The target is an HTH cro/C1-type domain-containing protein from Rhizobium.

Target sequence: MHVFRLPKGALIDMNMVSKIAKSPVAPSVGALLAEARLARGYSLDDVAETTGLTVAEVAALENDADFDASRIRRTASALGILEKICDAPR

Starting binder sequence: SRKFEILFNALFNLVKYLVKDEEKLEKAEKYLREVLEEGMEKKKSKEEIKADFVKKVGIENPEILDYMDAIFDRQ

Computed backbone of the complex, before any changes:
């Protein structure tokens, strides 16, 4: 059974939706960062060490409590998802 | 070394995202690792490592240099 199908211009299949697990709308930046970190098996400290952020700062990004563009890009770069974060359509 | 490889790849990913000059990207691929390894081995200051990076690679992008600062301040 198809749960959801977008009309023209966009196609989201059930595998992509279920991988996000929670959001019926496009995931937040913080959710994308957390998903990428967990997929790689990295701790918050692993990311903090490779970005120069504190664990608290990494957690703030993942919880959508910090929207600094530079800290987001550094974290996304460490997680290899820059294109996913920056190529999102408007 | 695992940490070093993650750190090197993170910086190089940011370089590839921000810099589109093919010649500078080739230099970054050749020299970024060497600059980081030498800087850490000889305990160079972050200012010296950034200067070496600019000299060898030719990139002065402030976001990349700030990332290098943040990483080395972590040390």

All structures, and the effect of every replacement, are inferred from computational predictions rather than measured.

The first mutant carries R74A, in helix 4 of the binder, where the arginine forms a salt bridge with target D45 and lies against target E49 and G52. This variant is predicted to engage the target about as strongly as the starting design, which remains the running best. The alanine only grazes target G52, while binder Y17 picks up a contact with target D87. The salt bridge thus seems to contribute little on balance, as is common for charge pairs that compete with water.

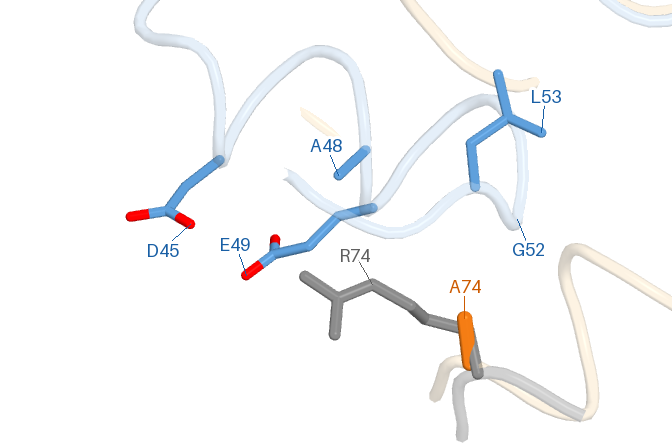
The R74A replacement beside target D45, A48, E49, G52 and L53, with the old side chain in gray, the new one in orange and the target residues in blue. In every panel, a dashed line is a polar contact in that particular model; the description keeps to bonds found in a majority of the models.

In helix 1, L14K replaces a leucine that makes a backbone hydrogen bond with target S77. In silico, L14K should sharply lower affinity for the target, and it is set aside. The mutant cannot be placed on the target with confidence, so its contacts are unknown. One possible cause is repulsion between the lysine and the nearby target R73 and R74, together with the cost of partly burying a charge.

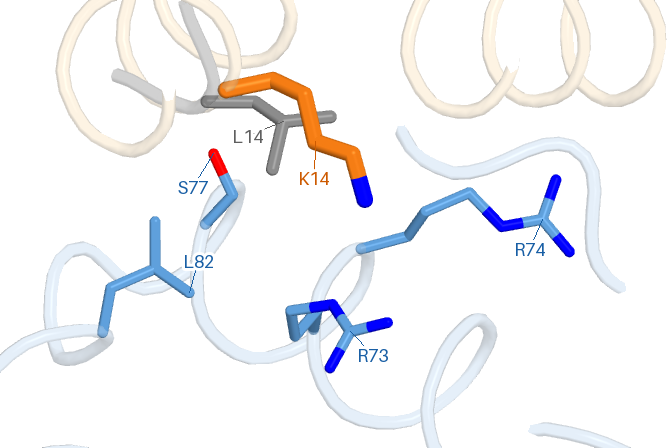
The L14K mutant laid onto the pose of the earlier design, with target R73, R74, S77 and L82.

The replacement I6M, also in helix 1, alters a residue that rests against target Y42 and T50. If I6M is engineered into this binder, the target is expected to find it a tighter partner, and the mutant becomes the running best. Methionine keeps both contacts and extends to target D46, while binder R74 gains a hydrogen bond to the backbone of target L53. A longer, unbranched side chain probably follows this surface more closely than the β-branched isoleucine can.

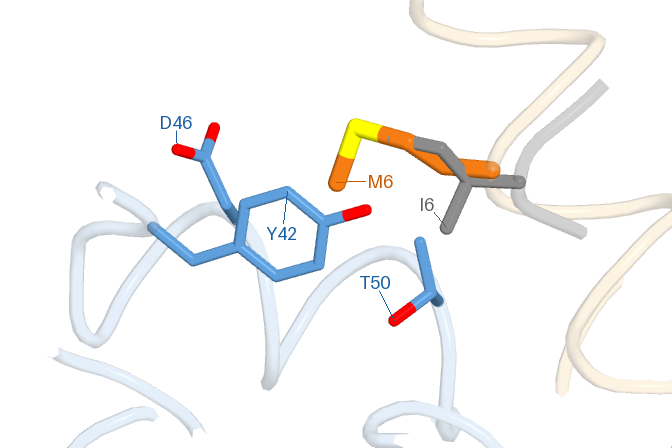
The I6M replacement with target Y42, D46 and T50.

Further along helix 1, Y17I replaces a tyrosine that spreads over target L82, E83, C86, A88 and P89 and hydrogen bonds to the backbone of target C86 and D87. Y17I is predicted to be unfavorable for binding, so the tyrosine stays. Isoleucine touches only target L82, and a new contact between binder R2 and target Y42 does not make up the difference. The likely explanation is that a short aliphatic group has neither the reach to cover this target loop nor a hydroxyl to bond with its backbone.

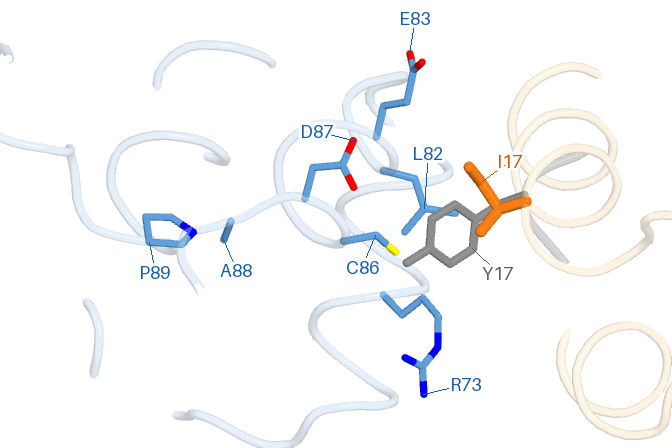
The Y17I replacement with target R73, L82, E83, C86, D87, A88 and P89.

The neighboring binder residue, which has no persistent contact with the target, is changed by L18F. On this prediction, L18F would make binding essentially no different, and it is not carried forward. The phenylalanine likewise fails to settle against the target, so its extra nonpolar surface presumably adds nothing to the interface.

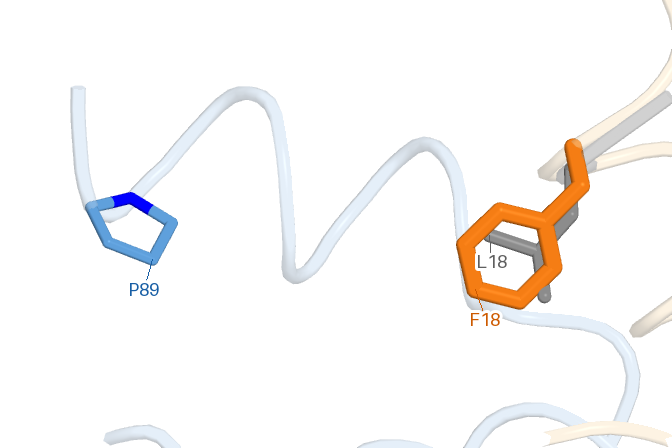
The L18F replacement with target P89.

A10S adds a hydroxyl to a helix 1 alanine that sits against target A78 and makes a backbone hydrogen bond with target S77. The A10S variant is computed to engage the target less strongly than the running best does. Serine makes the same contacts, which therefore do not explain the loss. Its hydroxyl may have to shed water in a close-fitting site without finding a partner in return.

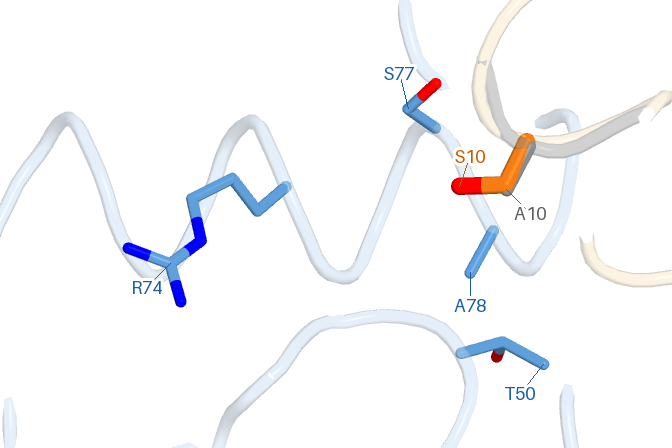
The A10S replacement with target T50, R74, S77 and A78.

A10Y puts an aromatic ring in place of the same alanine, next to target S77 and A78. In silico, this replacement should greatly reduce affinity, and A10 is retained. No reliable bound arrangement emerges from which to read new contacts. The ring is plausibly too large for the space between the two helices, and together with the serine result this suggests a site suited to a side chain that is both small and nonpolar.

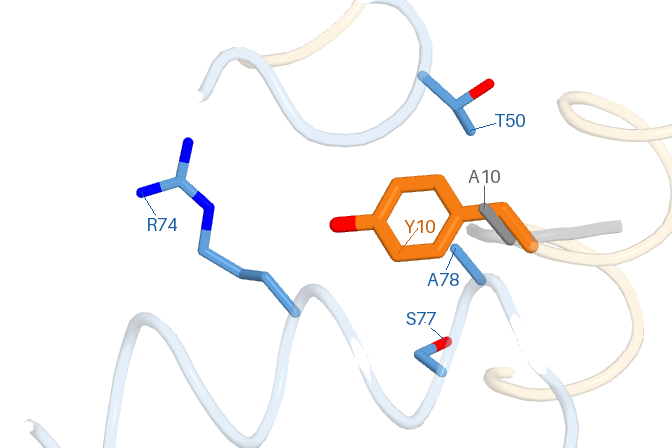
The A10Y replacement with target T50, R74, S77 and A78.

In helix 4, R74K exchanges one positive side chain for another. In the running best, this arginine lies along target A48, E49 and G52 and hydrogen bonds to the backbone of target L53. With R74K built into the binder, the target is expected to find it a largely unchanged partner, and the running best stands. Lysine preserves the hydrogen bond and the contacts with target E49 and G52, giving up only A48, so it appears to do much the same job.

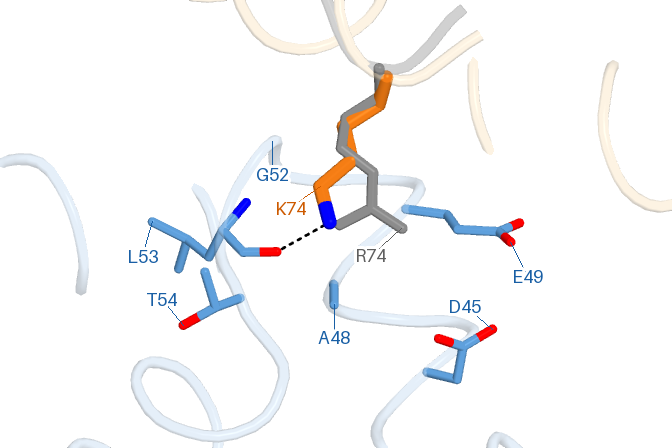
The R74K replacement with target D45, A48, E49, G52, L53 and T54.

L14Y changes the helix 1 leucine that now leans on target R73 in addition to making its backbone hydrogen bond with target S77. The replacement is predicted to be favorable for binding and joins I6M in the running best. Tyrosine keeps the hydrogen bond and lies against target R73, R74 and S77, although binder E63 no longer packs against target R73. A broad, uncharged ring is a good companion for arginine side chains, which may explain why this patch accommodates tyrosine so much better than lysine.

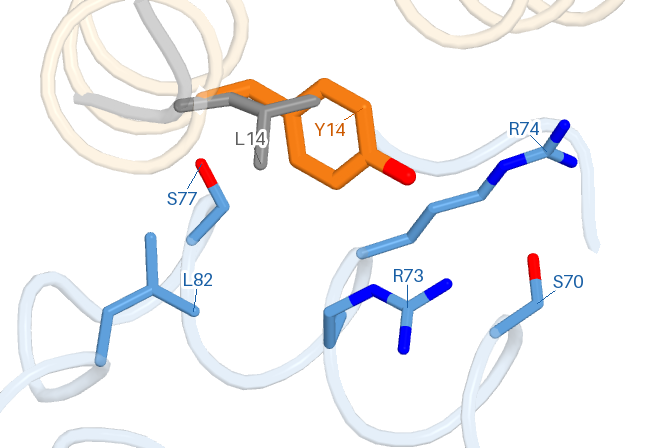
The L14Y replacement with target S70, R73, R74, S77 and L82.

One position earlier in the binder, N13L replaces an asparagine that touches target S77 and hydrogen bonds to its backbone. On this prediction, N13L would make binding weaker, so the asparagine is kept. Leucine merely brushes target S77, G80 and L82, and binder I71 loses its contact with target T50. Because the two side chains are similar in size, the loss most likely reflects the missing amide and its hydrogen bond.

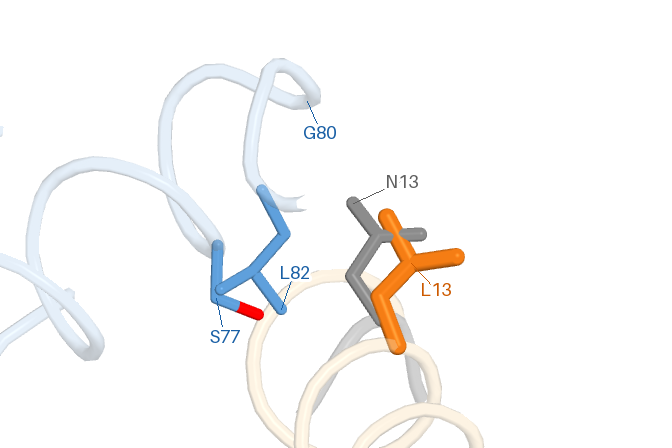
The N13L replacement with target S77, G80 and L82.

R74W introduces an indole ring into helix 4. The arginine it replaces is now modeled in a salt bridge with target D45, with hydrogen bonds to the backbone of target A48 and L53 and packing against target A48, E49 and G52. The R74W variant is predicted to engage the target about as strongly as the running best does, and is not adopted. Tryptophan covers target A48, E49, G52 and L53 and retains the hydrogen bond to L53. The added packing may offset the lost polar contacts, or neither may matter much at this position.

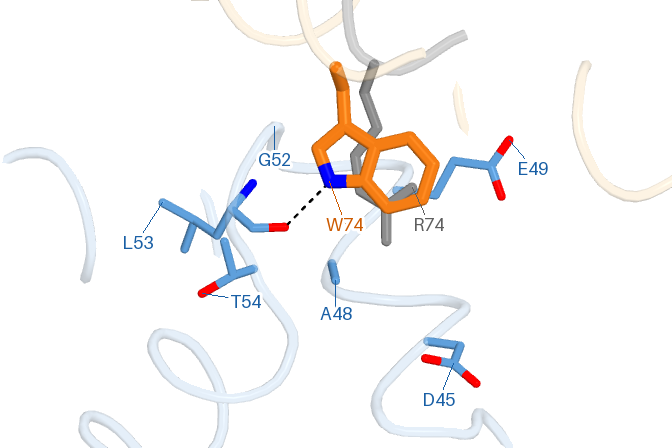
The R74W replacement with target D45, A48, E49, G52, L53 and T54.

In helix 1, M6Y replaces the methionine lying across target Y42, D46 and T50. In silico, M6Y should lower affinity by a large margin, and the methionine remains. Tyrosine touches the same residues and target A78 as well, so the contacts alone do not account for the result. A rigid, bulky ring may crowd the site or bury its hydroxyl unfavorably, in which case touching more of the target would mean a poorer fit.

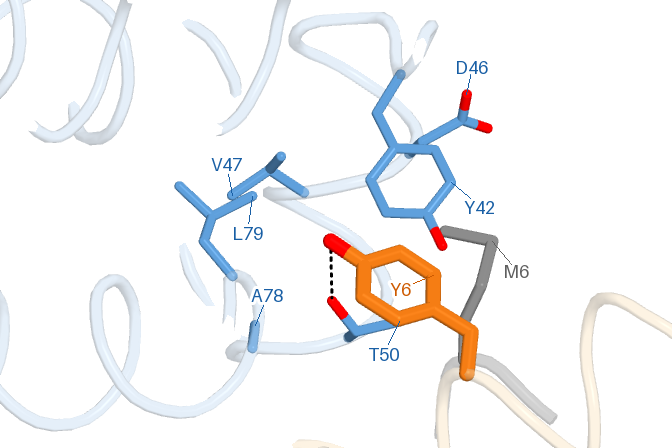
The M6Y replacement with target Y42, D46, V47, T50, A78 and L79.

R74M removes the charge from the binder arginine that pairs with target D45 and bonds to the backbone of target A48 and L53, while keeping a long, flexible chain. If R74M is engineered into this binder, the target is predicted to find it much the same partner, leaving the running best as it is. Methionine rests on target G52 and L53 and makes none of the polar contacts. As alanine, lysine and tryptophan are also tolerated, this position appears to be peripheral to the interaction.

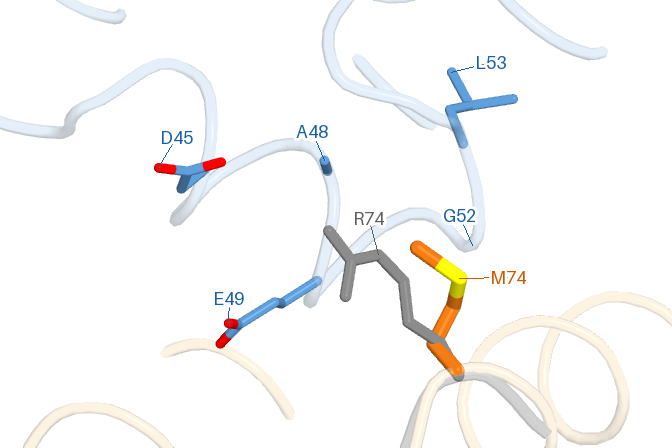
The R74M replacement with target D45, A48, E49, G52 and L53.

M6L substitutes another nonpolar residue of similar volume for the helix 1 methionine that contacts target Y42, D46 and T50. M6L is computed to be unfavorable for binding and is not retained. Leucine reaches only target Y42, and binder N13 loses its packing against target S77. Considered alongside isoleucine and tyrosine, this suggests that hydrophobicity is not enough here, and that the site favors the length and slender, flexible shape of methionine.

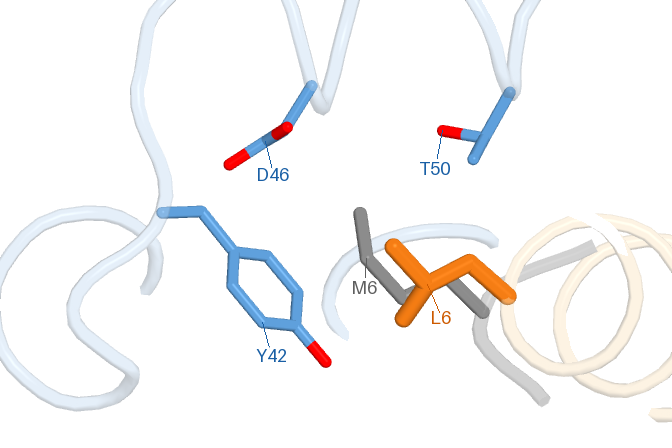
The M6L replacement with target Y42, D46 and T50.

Y14Q places an amide where the binder tyrosine lies against target R73, R74 and S77. On this prediction, Y14Q would weaken binding, and Y14 stays in the running best. Glutamine holds only the backbone hydrogen bond with target S77, and the packing disappears. The value of tyrosine therefore seems to come mainly from its ring, for which a neutral polar group is no substitute.

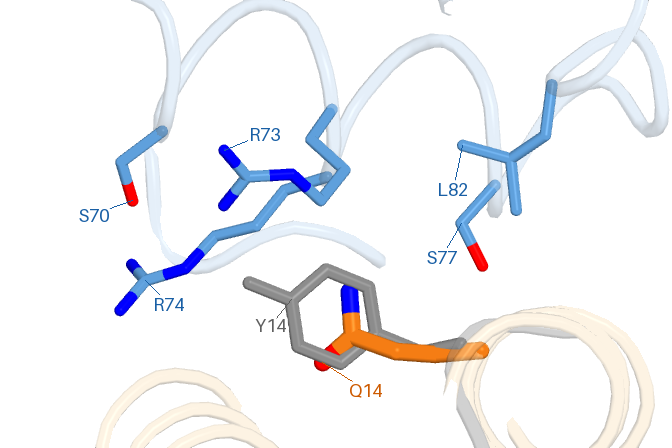
The Y14Q replacement with target S70, R73, R74, S77 and L82.

In helix 4, Y67W enlarges an aromatic residue that hydrogen bonds to the backbone of target T50 and sits against target T51 and R74. The Y67W variant is predicted to engage the target more strongly than the running best does, and takes its place. Tryptophan preserves these interactions and also reaches target S77. Elsewhere, binder Y14 trades target R74 for L82 and binder A70 meets target G52, while binder M6 loses target T50 and binder Y17 loses target R73. The indole probably fills more space while still donating a hydrogen bond, although the surrounding shifts may also contribute.

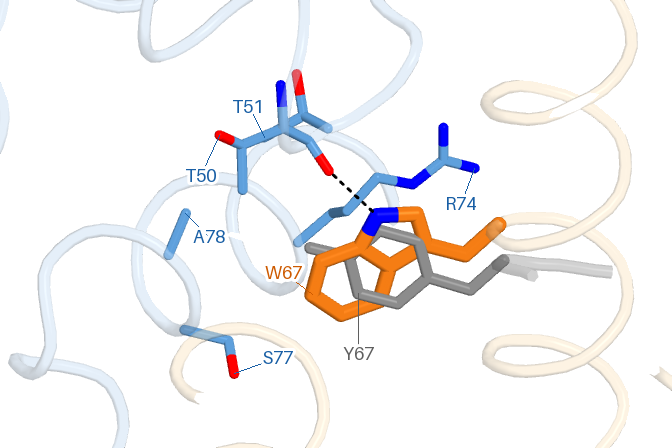
The Y67W replacement with target T50, T51, R74, S77 and A78.

One turn further along helix 4, I71Y changes an isoleucine whose only partner is target T50. In silico, I71Y should raise affinity for the target, and it is carried into the running best. Tyrosine spans target E49 and T50. In addition, binder K3 settles against target E49, binder M6 regains target T50, and binder Y14 forms a hydrogen bond with target R73. The ring appears to cover more of this target helix and may help helix 1 of the binder to seat as well.

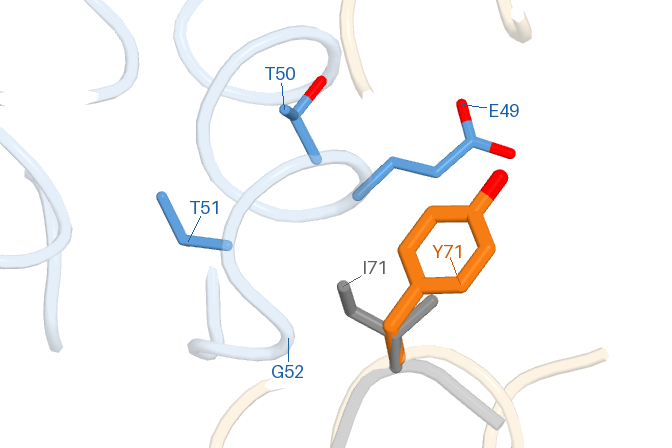
The I71Y replacement with target E49, T50, T51 and G52.

E63L, also in helix 4, replaces a glutamate that forms a salt bridge with target R73. If E63L is introduced, the target is expected to find the binder neither appreciably tighter nor looser as a partner, and the glutamate is kept. Leucine lies against target S70, R73 and R74, but binder Y14 loses its hydrogen bond to target R73, and binder Y17 loses contact with target R73 and A88. The new packing seems roughly to balance what is given up.

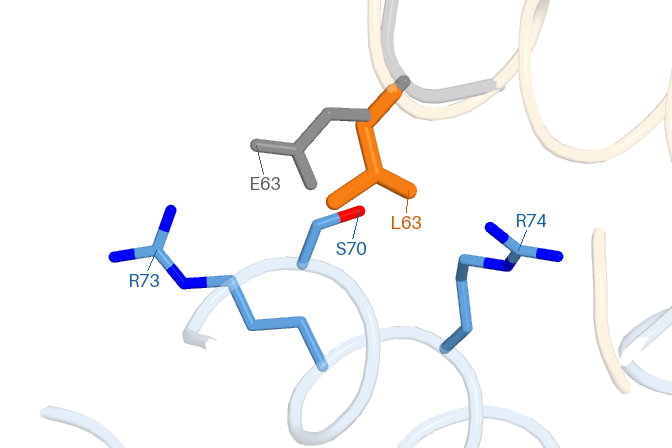
The E63L replacement with target S70, R73 and R74.

The best design overall combines I6M, L14Y, Y67W and I71Y. It is predicted to bind far better than the starting design, and its interface is modeled with confidence.

Final binder sequence: SRKFEMLFNALFNYVKYLVKDEEKLEKAEKYLREVLEEGMEKKKSKEEIKADFVKKVGIENPEILDWMDAYFDRQ

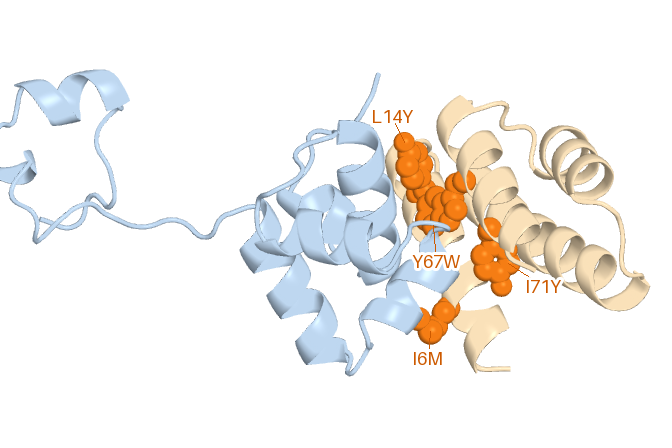
The whole final complex, with the target in pale blue, the binder in pale orange and the side chains that differ from the start as orange spheres.

Taken together, the predictions favor a binder that meets this target through helices 1 and 4. On helix 1, they favor a flexible, unbranched methionine at position 6 against target Y42, D46 and T50, a small nonpolar alanine at position 10 against target A78, and an asparagine at position 13 to bond with the backbone of target S77. Tyrosine is preferred both at position 14, beside target R73 and S77, and at position 17, where it reaches the target loop from C86 to P89. On helix 4, large aromatic residues fare best, with tryptophan at position 67 over target T51, R74 and S77, and tyrosine at position 71 over target E49 and T50.

Binder positions 18, 63 and 74 tolerate the replacements tried, and the salt bridge at either of the latter two can be lost with little predicted effect. The changes to avoid most, according to the predictions, are lysine at binder position 14 and a bulky tyrosine at position 6 or 10. Smaller but clear predicted penalties follow from a branched side chain at position 6, a hydroxyl at position 10, loss of the amide at position 13, and loss of the aromatic ring at position 14 or 17.